Changing an antibody against an S4 domain protein

The target is an RNA-binding S4 domain-containing protein from Verrucomicrobiota: MANPNASSEPREVAVREVPIELCQFIKFGGLAESGGAAKQLVAEGGVLLNGALETRKRKQLVAGDRVTIAGQTIVVKVG

The starting antibody Fv, numbered sequentially along each chain: VH: EVQLQQSGAELVKPGASVKLSCTASGFHFKLYRMHWVKQRPEQGLEWIGRINPGNGNTRYDPKFQGKATITADTSSNSAYLQVSSLTSEDTAVYYCARSAIDSDIFLYWGQGTSVTVSS VL: DIQMTQTTSSLSASLGDRVTISCRASQDIGNYLNWYQQKPDGTVKLLIYYSSKLLSGVPSRFSGSGSGTDYSLTISNLEQEDVATYFCQQVYSDPLTFGGGTKLEIK

The two are predicted to dock like this:
Amino acid sequence: MANPNASSEPREVAVREVPIELCQFIKFGGLAESGGAAKQLVAEGGVLLNGALETRKRKQLVAGDRVTIAGQTIVVKVG
Amino acid sequence: EVQLQQSGAELVKPGASVKLSCTASGFHFKLYRMHWVKQRPEQGLEWIGRINPGNGNTRYDPKFQGKATITADTSSNSAYLQVSSLTSEDTAVYYCARSAIDSDIFLYWGQGTSVTVSS
Amino acid sequence: DIQMTQTTSSLSASLGDRVTISCRASQDIGNYLNWYQQKPDGTVKLLIYYSSKLLSGVPSRFSGSGSGTDYSLTISNLEQEDVATYFCQQVYSDPLTFGGGTKLEIK
């Protein structure tokens, strides 16, 4: 499985169900080591959700939502 | 809470150099770019350049190549701007600002440091 | 280098007015344009990014629009706290460049 370029190519991350919290998705996608680290990334303004700055760590995501941190994008996929 | 705290005002002589600091807190310093912006009195903003503290990479506006040097120290969460061979044209307020690596959205700015070059 | 032009250097308006500040790029910048507010004390804050996205916490009377080379910032229902200088910035390519600024005063 080839990873796309971190700065421009999104990676689908499968979750069992939506909605899923932004911070939990960041952790599941491997962009943070823990829930606490994910919450801090969101709070410090380091996260784009669908191209917009998102600072609400409990923001709910649905299928197709795109989360970008430090040039890496992950996309919510159900199943 | 994210903060960018800049060093205090400088009064310097022509021909000298000055080194300004910008100390970051409240975020993962290595994950972002730090930018420097110059504003001469009654003038607009000029981007000087940026540094990625995580890998040390810098980029400068060609106008500032050889004039400005941007460095960072991850142990102190600080970025620095050195301006050399000072002239009256270097009299300005200098701002630091933070962006993400993948977007140049200057979401947080320091308070600015006034540099006055006077004989 | 991409030149950013704000043709109006200063603008005077009344409380409650709707004002529009223009910004023109020397080439297509693909909506990679930010707007900043600089208060008289020198404090700089982001208002709008990616031409039209309003930063959380910025009053909704601020809006951005435009595409290609032509962009604008609109302030509706002008308030005293809006006295400031407004700068556009292209972030499409290095060197990142700012417009010359538009100073807004309330008469």
């Amino acid at each position: 499985m080839a990873n796309p370029n971190a700065s421009s190519e999104p990676r689908e991350v499968a979750v069992r169900e939506v909605p899923i919290e932004l911070c939990q998705f960041i952790k599941f996608g491997g962009l943070a080591e823990s829930g606490g680290a994910a919450k801090q990334l969101v709070a410090e303004g380091g996260v784009l959700l669908n191209g917009a700055l998102e600072t609400r760590k409990r923001k709910q995501l649905v299928a197709g939502d795109r989360v970008t941190i430090a040039g890496q994008t992950i996309v919510v996929k159900v199943g | 809470e994210v903060q960018l705290q800049q060093s205090g005002a400088e009064l310097v002589k022509p021909g000298a150099s000055v080194k300004l600091s910008c100390t970051a807190s409240g975020f993962h310093f290595k994950l972002y770019r730090m930018h420097w912006v110059k504003q001469r009195p009654e003038q607009g903003l000029e981007w000087i350049g940026r540094i990625n503290p995580g890998n040390g990479n810098t980029r400068y506006d060609p106008k500032f190549q050889g004039k400005a040097t941007i460095t960072a120290d991850t142990s102190s969460n600080s970025a620095y701007l050195q301006v050399s061979s000072l002239t009256s044209e270097d009299t300005a307020v200098y701002y630091c600002a933070r962006s993400a690596i993948d977007s140049d959205i200057f979401l947080y700015w320091g308070q600015g440091t006034s540099v006055t070059v006077s004989s | 280098d991409i030149q950013m032009t704000q043709t109006t250097s200063s603008l005077s308006a009344s409380l409650g007015d709707r004002v529009t500040i223009s910004c023109r790029a020397s080439q297509d910048i693909g909506n990679y344009l930010n707007w900043y507010q600089q208060k008289p004390d020198g404090t700089v804050k982001l208002l709008i990014y990616y031409s039209s996205k309003l930063l959380s916490g910025v009053p909704s009377r601020f809006s951005g629009s435009g595409s290609g080379t032509d962009y604008s910032l609109t302030i509706s229902n002008l308030e005293q706290e809006d006295v400031a200088t407004y700068f556009c910035q292209q972030v499409y390519s290095d060197p990142l460049t700012f417009g010359g600024g538009t100073k807004l005063e309330i008469k």

Every structure and binding outcome here is a computed prediction, with no affinity measurement behind it.

Round 1. Problem: What does VH Asp104→Leu / VH Ile105→Met / VL Val91→Thr do to the starting design? Solution: It is predicted to leave binding about the same. VH Leu104 gains a contact with target Asn5, VH position 105 trades a glancing touch on target Leu53 for one on Leu48, and VL Thr91 only grazes the target. The starting design remains the template for further changes.

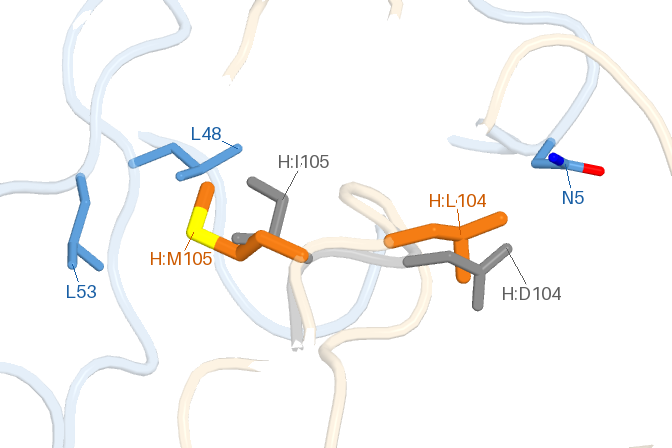
VH Asp104→Leu / VH Ile105→Met near target Asn5, Leu48 and Leu53, with old side chains gray, new ones orange and target residues blue. These views use one predicted model apiece and draw its polar contacts as dashes; the text goes by what most predictions agree on, which may be fewer bonds.

Round 2. Problem: How does VH Gly26→Tyr / VL Tyr49→Asn / VL Ser56→Ala fare? Solution: It is predicted to boost binding and becomes the template. VL Asn49 keeps tyrosine's hydrogen bond to the target Leu53 backbone with less bulk, and VL Ala56 settles against target Arg56. VH position 26 loses its backbone hydrogen bond to target Gln40. The pose shifts, bringing the CDR-H3 loop against target Leu48 and Thr68, which may explain the trio's gain.

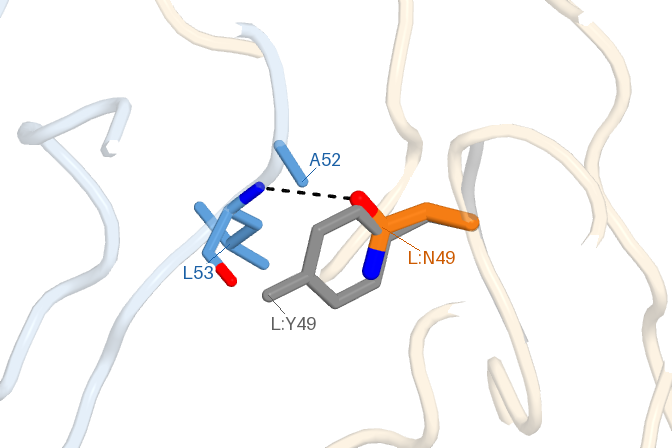
VL Tyr49→Asn beside target Ala52 and Leu53, with the old binder laid onto the new pose.

Round 3. Problem: What follows from VH Arg33→Tyr / VH Ile101→Thr / VH Leu107→Thr? Solution: The variant is expected to be a far weaker binder and cannot be placed reliably on the target. In the template, VH Ile101 rests on target Ala70 and VH Leu107 on target Leu53. Smaller, more polar threonines may cover these nonpolar spots poorly, though the three changes cannot be separated.

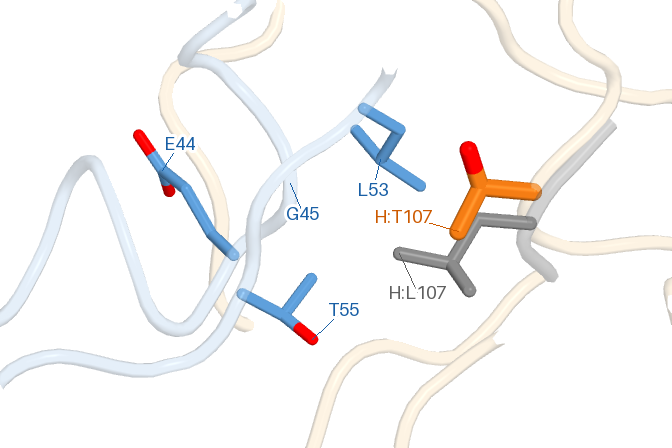
VH Leu107→Thr near target Glu44, Gly45, Leu53 and Thr55.

Round 4. Problem: What about VH Arg98→His / VL Tyr92→Trp? Solution: The pair is computed to be unfavorable. VH Arg98 hydrogen-bonds to the backbone of target Glu44, which the shorter histidine hardly reaches. VH His28 and Tyr32 lose their hydrogen bonds to that glutamate too. VL Trp92, like the tyrosine, only skims the target's N-terminus, so the lost arginine is the likelier cause.

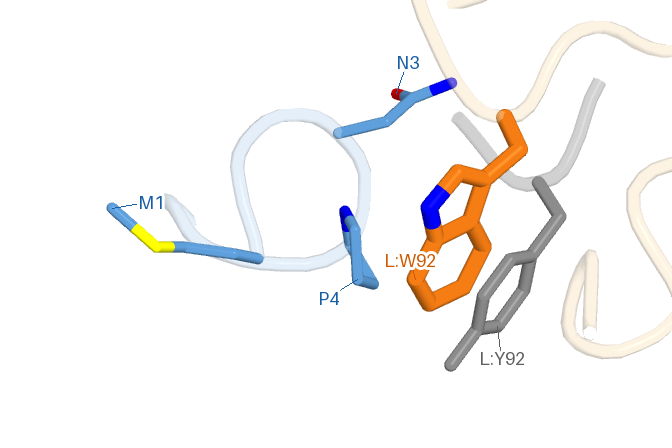
VL Tyr92→Trp near target Met1, Asn3 and Pro4.

Round 5. Problem: How does the template respond to VH Ile105→Ser / VL Lys53→Glu / VL Leu55→Ser? Solution: The set is predicted to diminish binding sharply, leaving no trustworthy pose. VH Ile105 normally lies against target Leu53, while VL Lys53 contacts target Ala52 and forms a salt bridge with target Glu54. Removing two hydrophobic side chains and reversing that charge could each contribute.

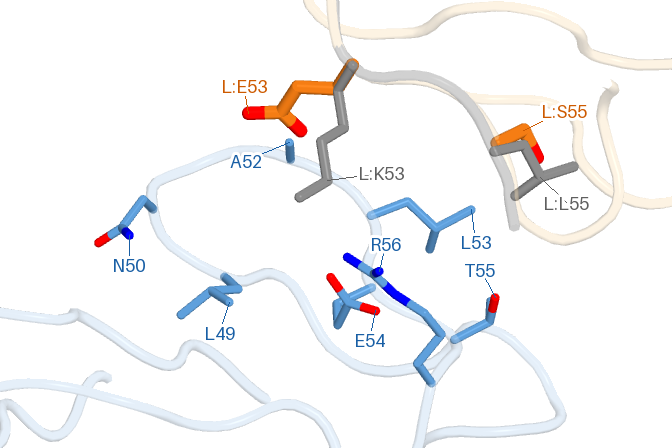
VL Lys53→Glu / VL Leu55→Ser, laid onto the template's pose, near target Ala52, Leu53, Glu54 and Arg56.

Round 6. Problem: What does VH Ile105→Asn do alone? Solution: It is computed to be unfavorable. Asparagine still sits against target Leu53, but a polar amide is probably a poorer partner for leucine than isoleucine's hydrocarbon. Some contacts form elsewhere, while packing on target Gln40, Glu44 and Thr68 by VH His28, Tyr32 and Asp102, respectively, is lost.

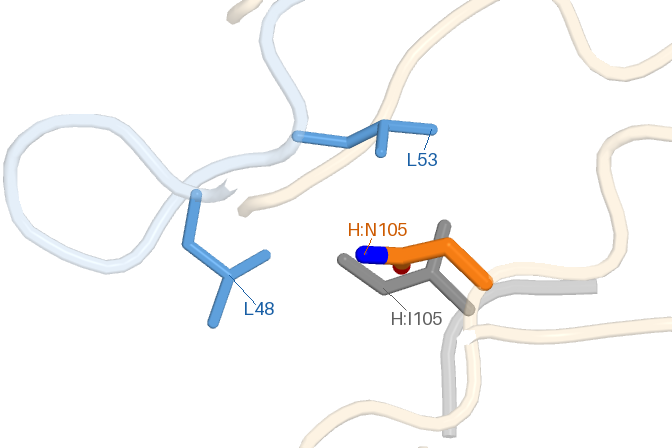
VH Ile105→Asn beside target Leu48 and Leu53.

Round 7. Problem: What happens with VL Asn49→Tyr, which restores the original framework residue? Solution: It is predicted to diminish binding, so asparagine stays. Tyrosine makes the same hydrogen bond to the target Leu53 backbone and adds packing on target Ala52 and Leu53. However, VH Asp102 loses contacts with target Thr68 and Ala70, and VH Ser103 leaves target Leu48. These are gains from round 2, suggesting that the smaller residue lets CDR-H3 seat better.

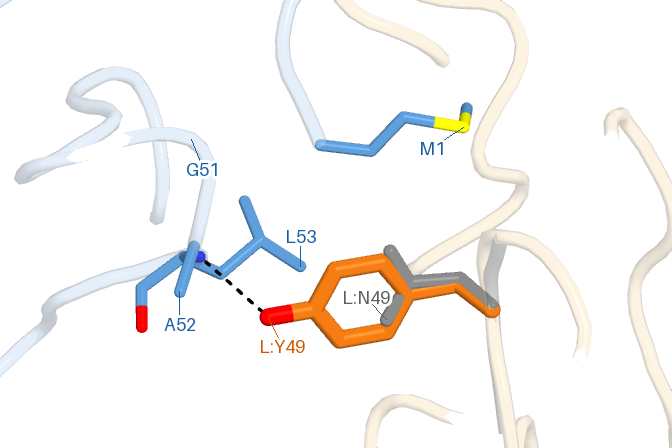
VL Asn49→Tyr near target Gly51, Ala52 and Leu53, with the old binder laid onto the new pose.

Round 8. Problem: Does VH Leu31→Met make a difference? Solution: It is computed to be roughly neutral. Methionine lies against target Leu41, which leucine only brushes. The extra contact brings no clear benefit, perhaps because pinning down a flexible side chain has its own cost. The template keeps leucine.

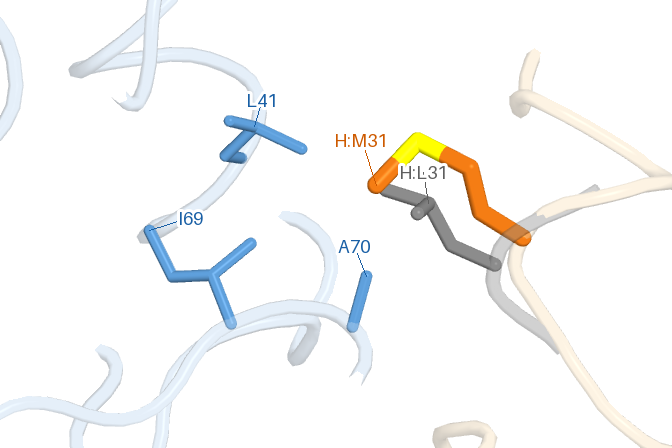
VH Leu31→Met near target Leu41, Ile69 and Ala70.

Round 9. Problem: Where does VH Tyr32→Glu / VL Ala56→Ser lead? Solution: This design is expected to be a much weaker binder. VH Tyr32 hydrogen-bonds to target Glu44 and covers both it and target Gly46. Glutamate gives that up and puts two negative charges close together, probably the main penalty. VL Ser56 also loosens the contact with target Arg56.

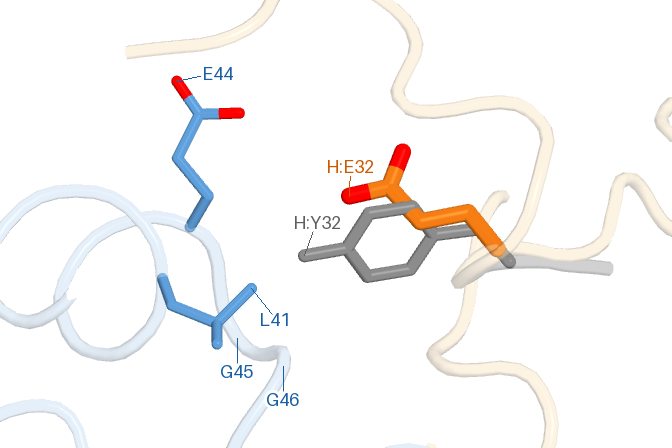
VH Tyr32→Glu near target Leu41, Glu44, Gly45 and Gly46.

Round 10. Problem: And the opposite charge, VH Tyr32→Lys? Solution: It is predicted to diminish binding. Lysine forms a salt bridge with target Glu44, but the ring's packing against target Glu44 and Gly46 is gone. Together with round 9, this suggests that the site prefers a hydrogen-bonding aromatic ring to either charge.

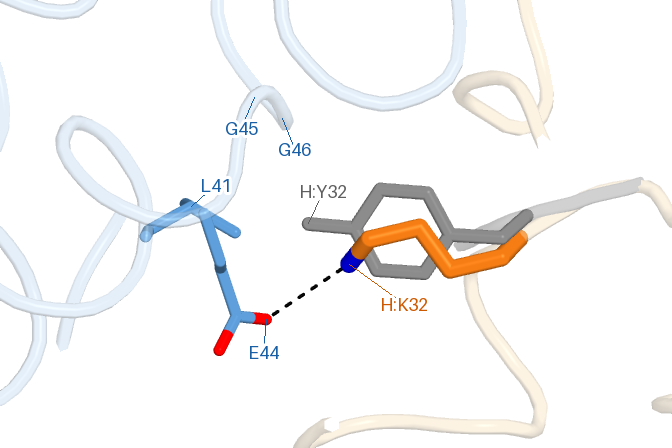
VH Tyr32→Lys near target Leu41, Glu44, Gly45 and Gly46.

Round 11. Problem: What comes of VH Ile101→Gln / VL Tyr92→Phe? Solution: Binding is predicted to stay about level, and the template is kept. VH Gln101 drops isoleucine's contact with target Ala70, while VL Phe92 gains a main-chain hydrogen bond with the backbone of target Ala2. The effects may cancel, or neither may matter much.

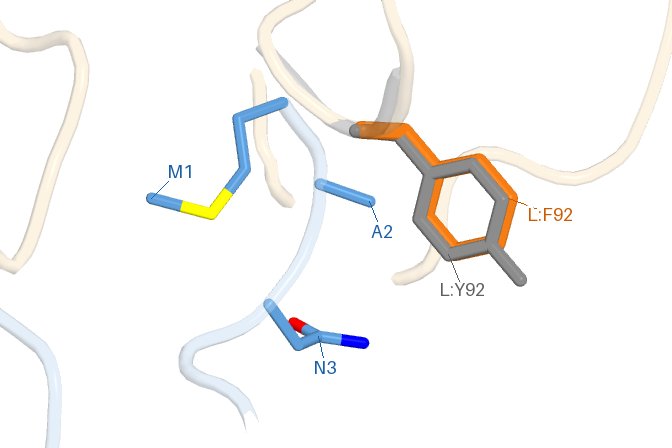
VL Tyr92→Phe beside target Met1, Ala2 and Asn3.

Round 12. Problem: What is the effect of VH Ala100→Leu? Solution: It is computed to be favorable and joins the template. Alanine scarcely reaches target Gly45 and Gly46, whereas leucine fits against Gly46 and Leu48. Glycine has no side chain, so leucine plausibly fills open space and buries nonpolar surface. VH Arg98 also gains a hydrogen bond to the target Gly45 backbone, although VH Asp102 slides from target Thr68 and Ala70 toward Gly71.

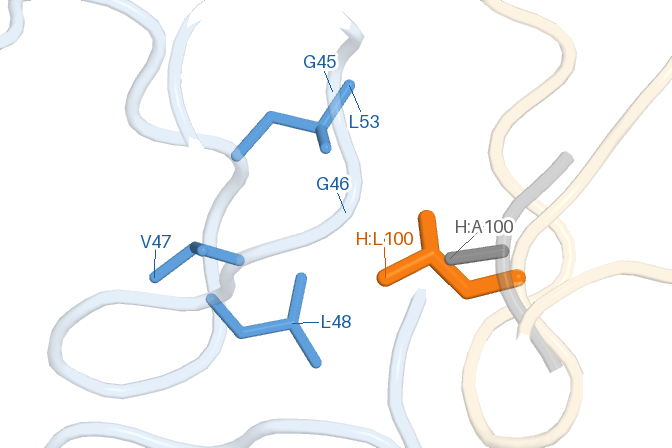
VH Ala100→Leu near target Gly45, Gly46, Leu48 and Leu53.

Round 13. Problem: How does VL Lys53→Arg compare? Solution: It is predicted to diminish binding greatly. Both residues are positive and both rest on target Ala52, and VH His28 even gains packing on target Glu44. The contacts do not explain so large a loss.

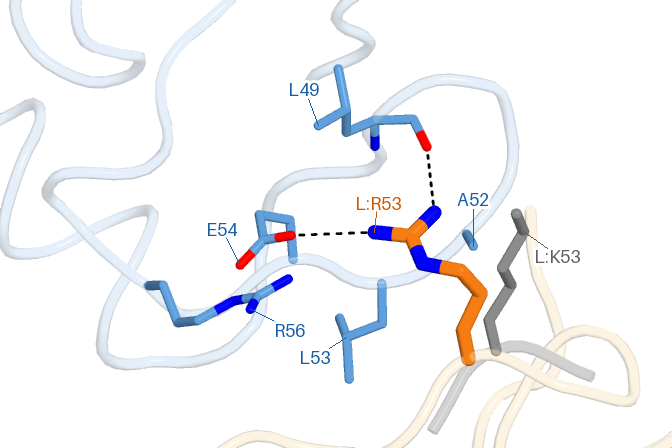
VL Lys53→Arg near target Ala52, Glu54 and Arg56.

Round 14. Problem: What does VL Val91→Thr / VL Tyr92→Asn do in CDR-L3? Solution: The variant is expected to be a stronger binder and becomes the template. VL Thr91 grazes target Pro4 where valine grazed Met1, and VL position 92 has no lasting contact before or after. The benefit may be indirect, since VH Asp102 returns to target Thr68 and Ala70. Neither change can be credited alone.

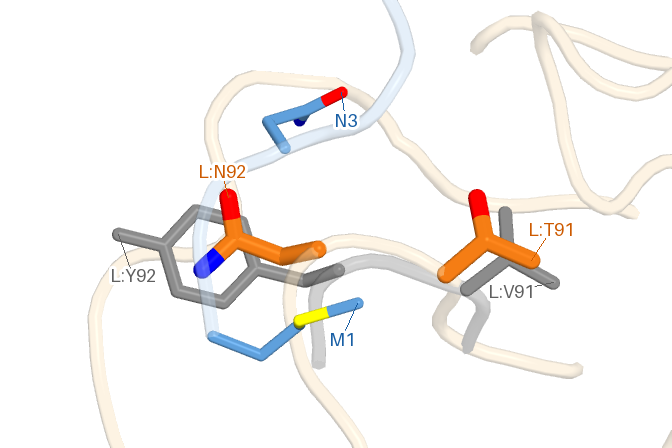
VL Val91→Thr / VL Tyr92→Asn near target Met1 and Asn3.

Round 15. Problem: How does VH Ser103→Ile / VH Asp104→Leu / VL Lys53→Arg turn out? Solution: It is computed to be highly unfavorable. VH Ile103 meets target Leu48 as serine did, and VH Leu104 finds no partner. VL Arg53 adds a hydrogen bond to the target Gly51 backbone, but the pose shifts and VL Asn49 loses its bond to target Leu53. Given round 13, arginine may account for much of the loss.

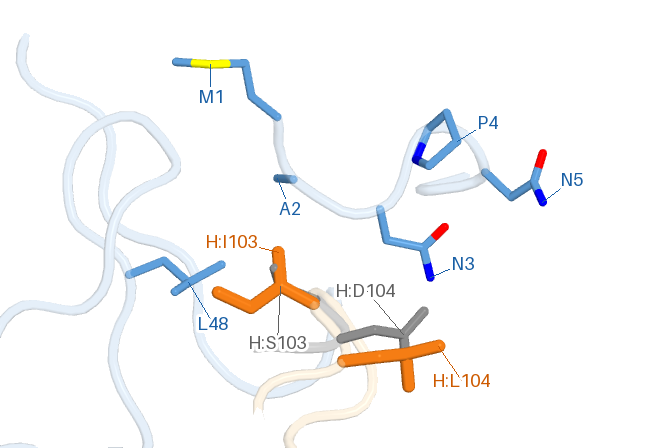
VH Ser103→Ile / VH Asp104→Leu near target Met1 through Asn5 and Leu48.

Round 16. Problem: What about VH Gly54→Lys / VL Lys53→Arg / VL Leu96→Phe? Solution: The result is expected to be a far weaker binder. VH position 54 and VL position 96 make no steady target contact in either form. VL Arg53 hydrogen-bonds to the target Asn50 backbone, while VL Tyr50 leaves target Ala52, and VH Leu31 and Asp102 lose packing on target Ala70. Arginine is again the leading suspect.

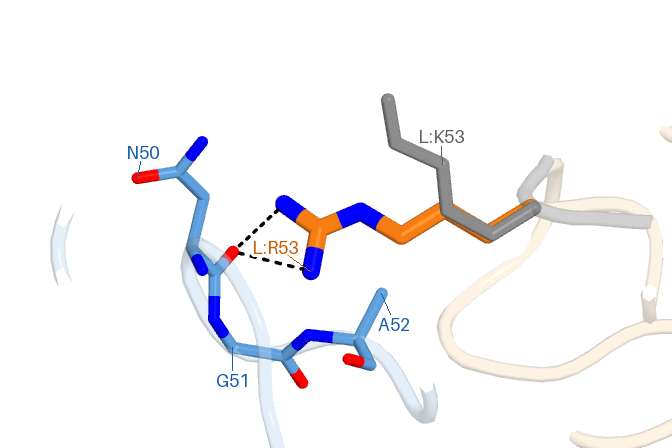
VL Lys53→Arg beside target Asn50, Gly51 and Ala52.

Round 17. Problem: What does VH Ile105→Met do by itself? Solution: It is predicted to diminish binding. Methionine still contacts target Leu53, but the pose moves, parting VH Ser103 from target Leu48 and breaking the VL Asn49 hydrogen bond. Branched isoleucine may fit this template better. The same change was part of a neutral trio in round 1, when this position hardly met the target.

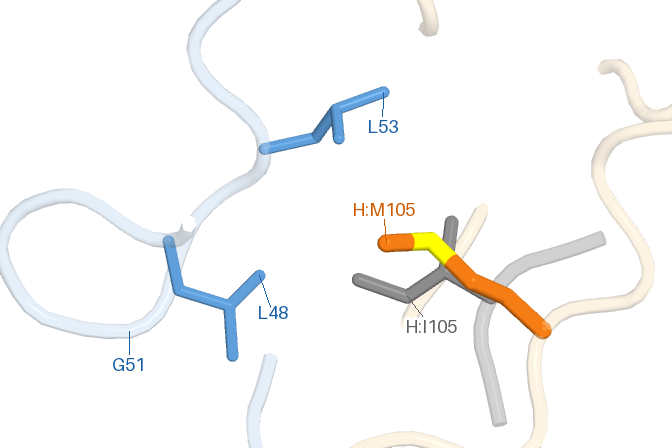
VH Ile105→Met near target Leu48, Gly51 and Leu53.

The best design is the template from round 14, which is expected to be a far stronger binder than the start and has a confidently modelled interface. It carries VH Gly26→Tyr / VH Ala100→Leu / VL Tyr49→Asn / VL Ser56→Ala / VL Val91→Thr / VL Tyr92→Asn.

Its sequence: VH: EVQLQQSGAELVKPGASVKLSCTASYFHFKLYRMHWVKQRPEQGLEWIGRINPGNGNTRYDPKFQGKATITADTSSNSAYLQVSSLTSEDTAVYYCARSLIDSDIFLYWGQGTSVTVSS VL: DIQMTQTTSSLSASLGDRVTISCRASQDIGNYLNWYQQKPDGTVKLLINYSSKLLAGVPSRFSGSGSGTDYSLTISNLEQEDVATYFCQQTNSDPLTFGGGTKLEIK

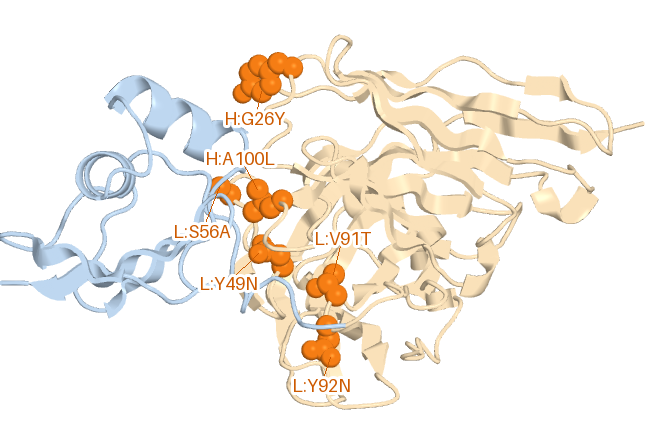
The whole final complex, with the target pale blue, the binder pale orange and side chains that differ from the start as orange spheres.

The predictions favor a binder that surrounds target Glu44 with hydrogen bonds. VH His28 and Tyr32 engage its side chain, while VH Arg98 and Tyr108 reach its backbone. Next to it, the nonpolar patch of target Gly46, Leu48 and Leu53 suits branched hydrophobic residues, supplied by VH Leu100, Ile105 and Leu107.

At one edge, the models favor a compact hydrogen-bond donor at VL position 49, apparently letting VH Asp102 and Ser103 settle on target Thr68, Ala70 and Leu48. They also favor lysine at VL position 53, against target Ala52. They argue against arginine there, glutamate or lysine at VH position 32, and asparagine or methionine at VH position 105. Shortening VH Arg98 or making VH Leu107 polar also looks risky, though that evidence comes only from combined changes.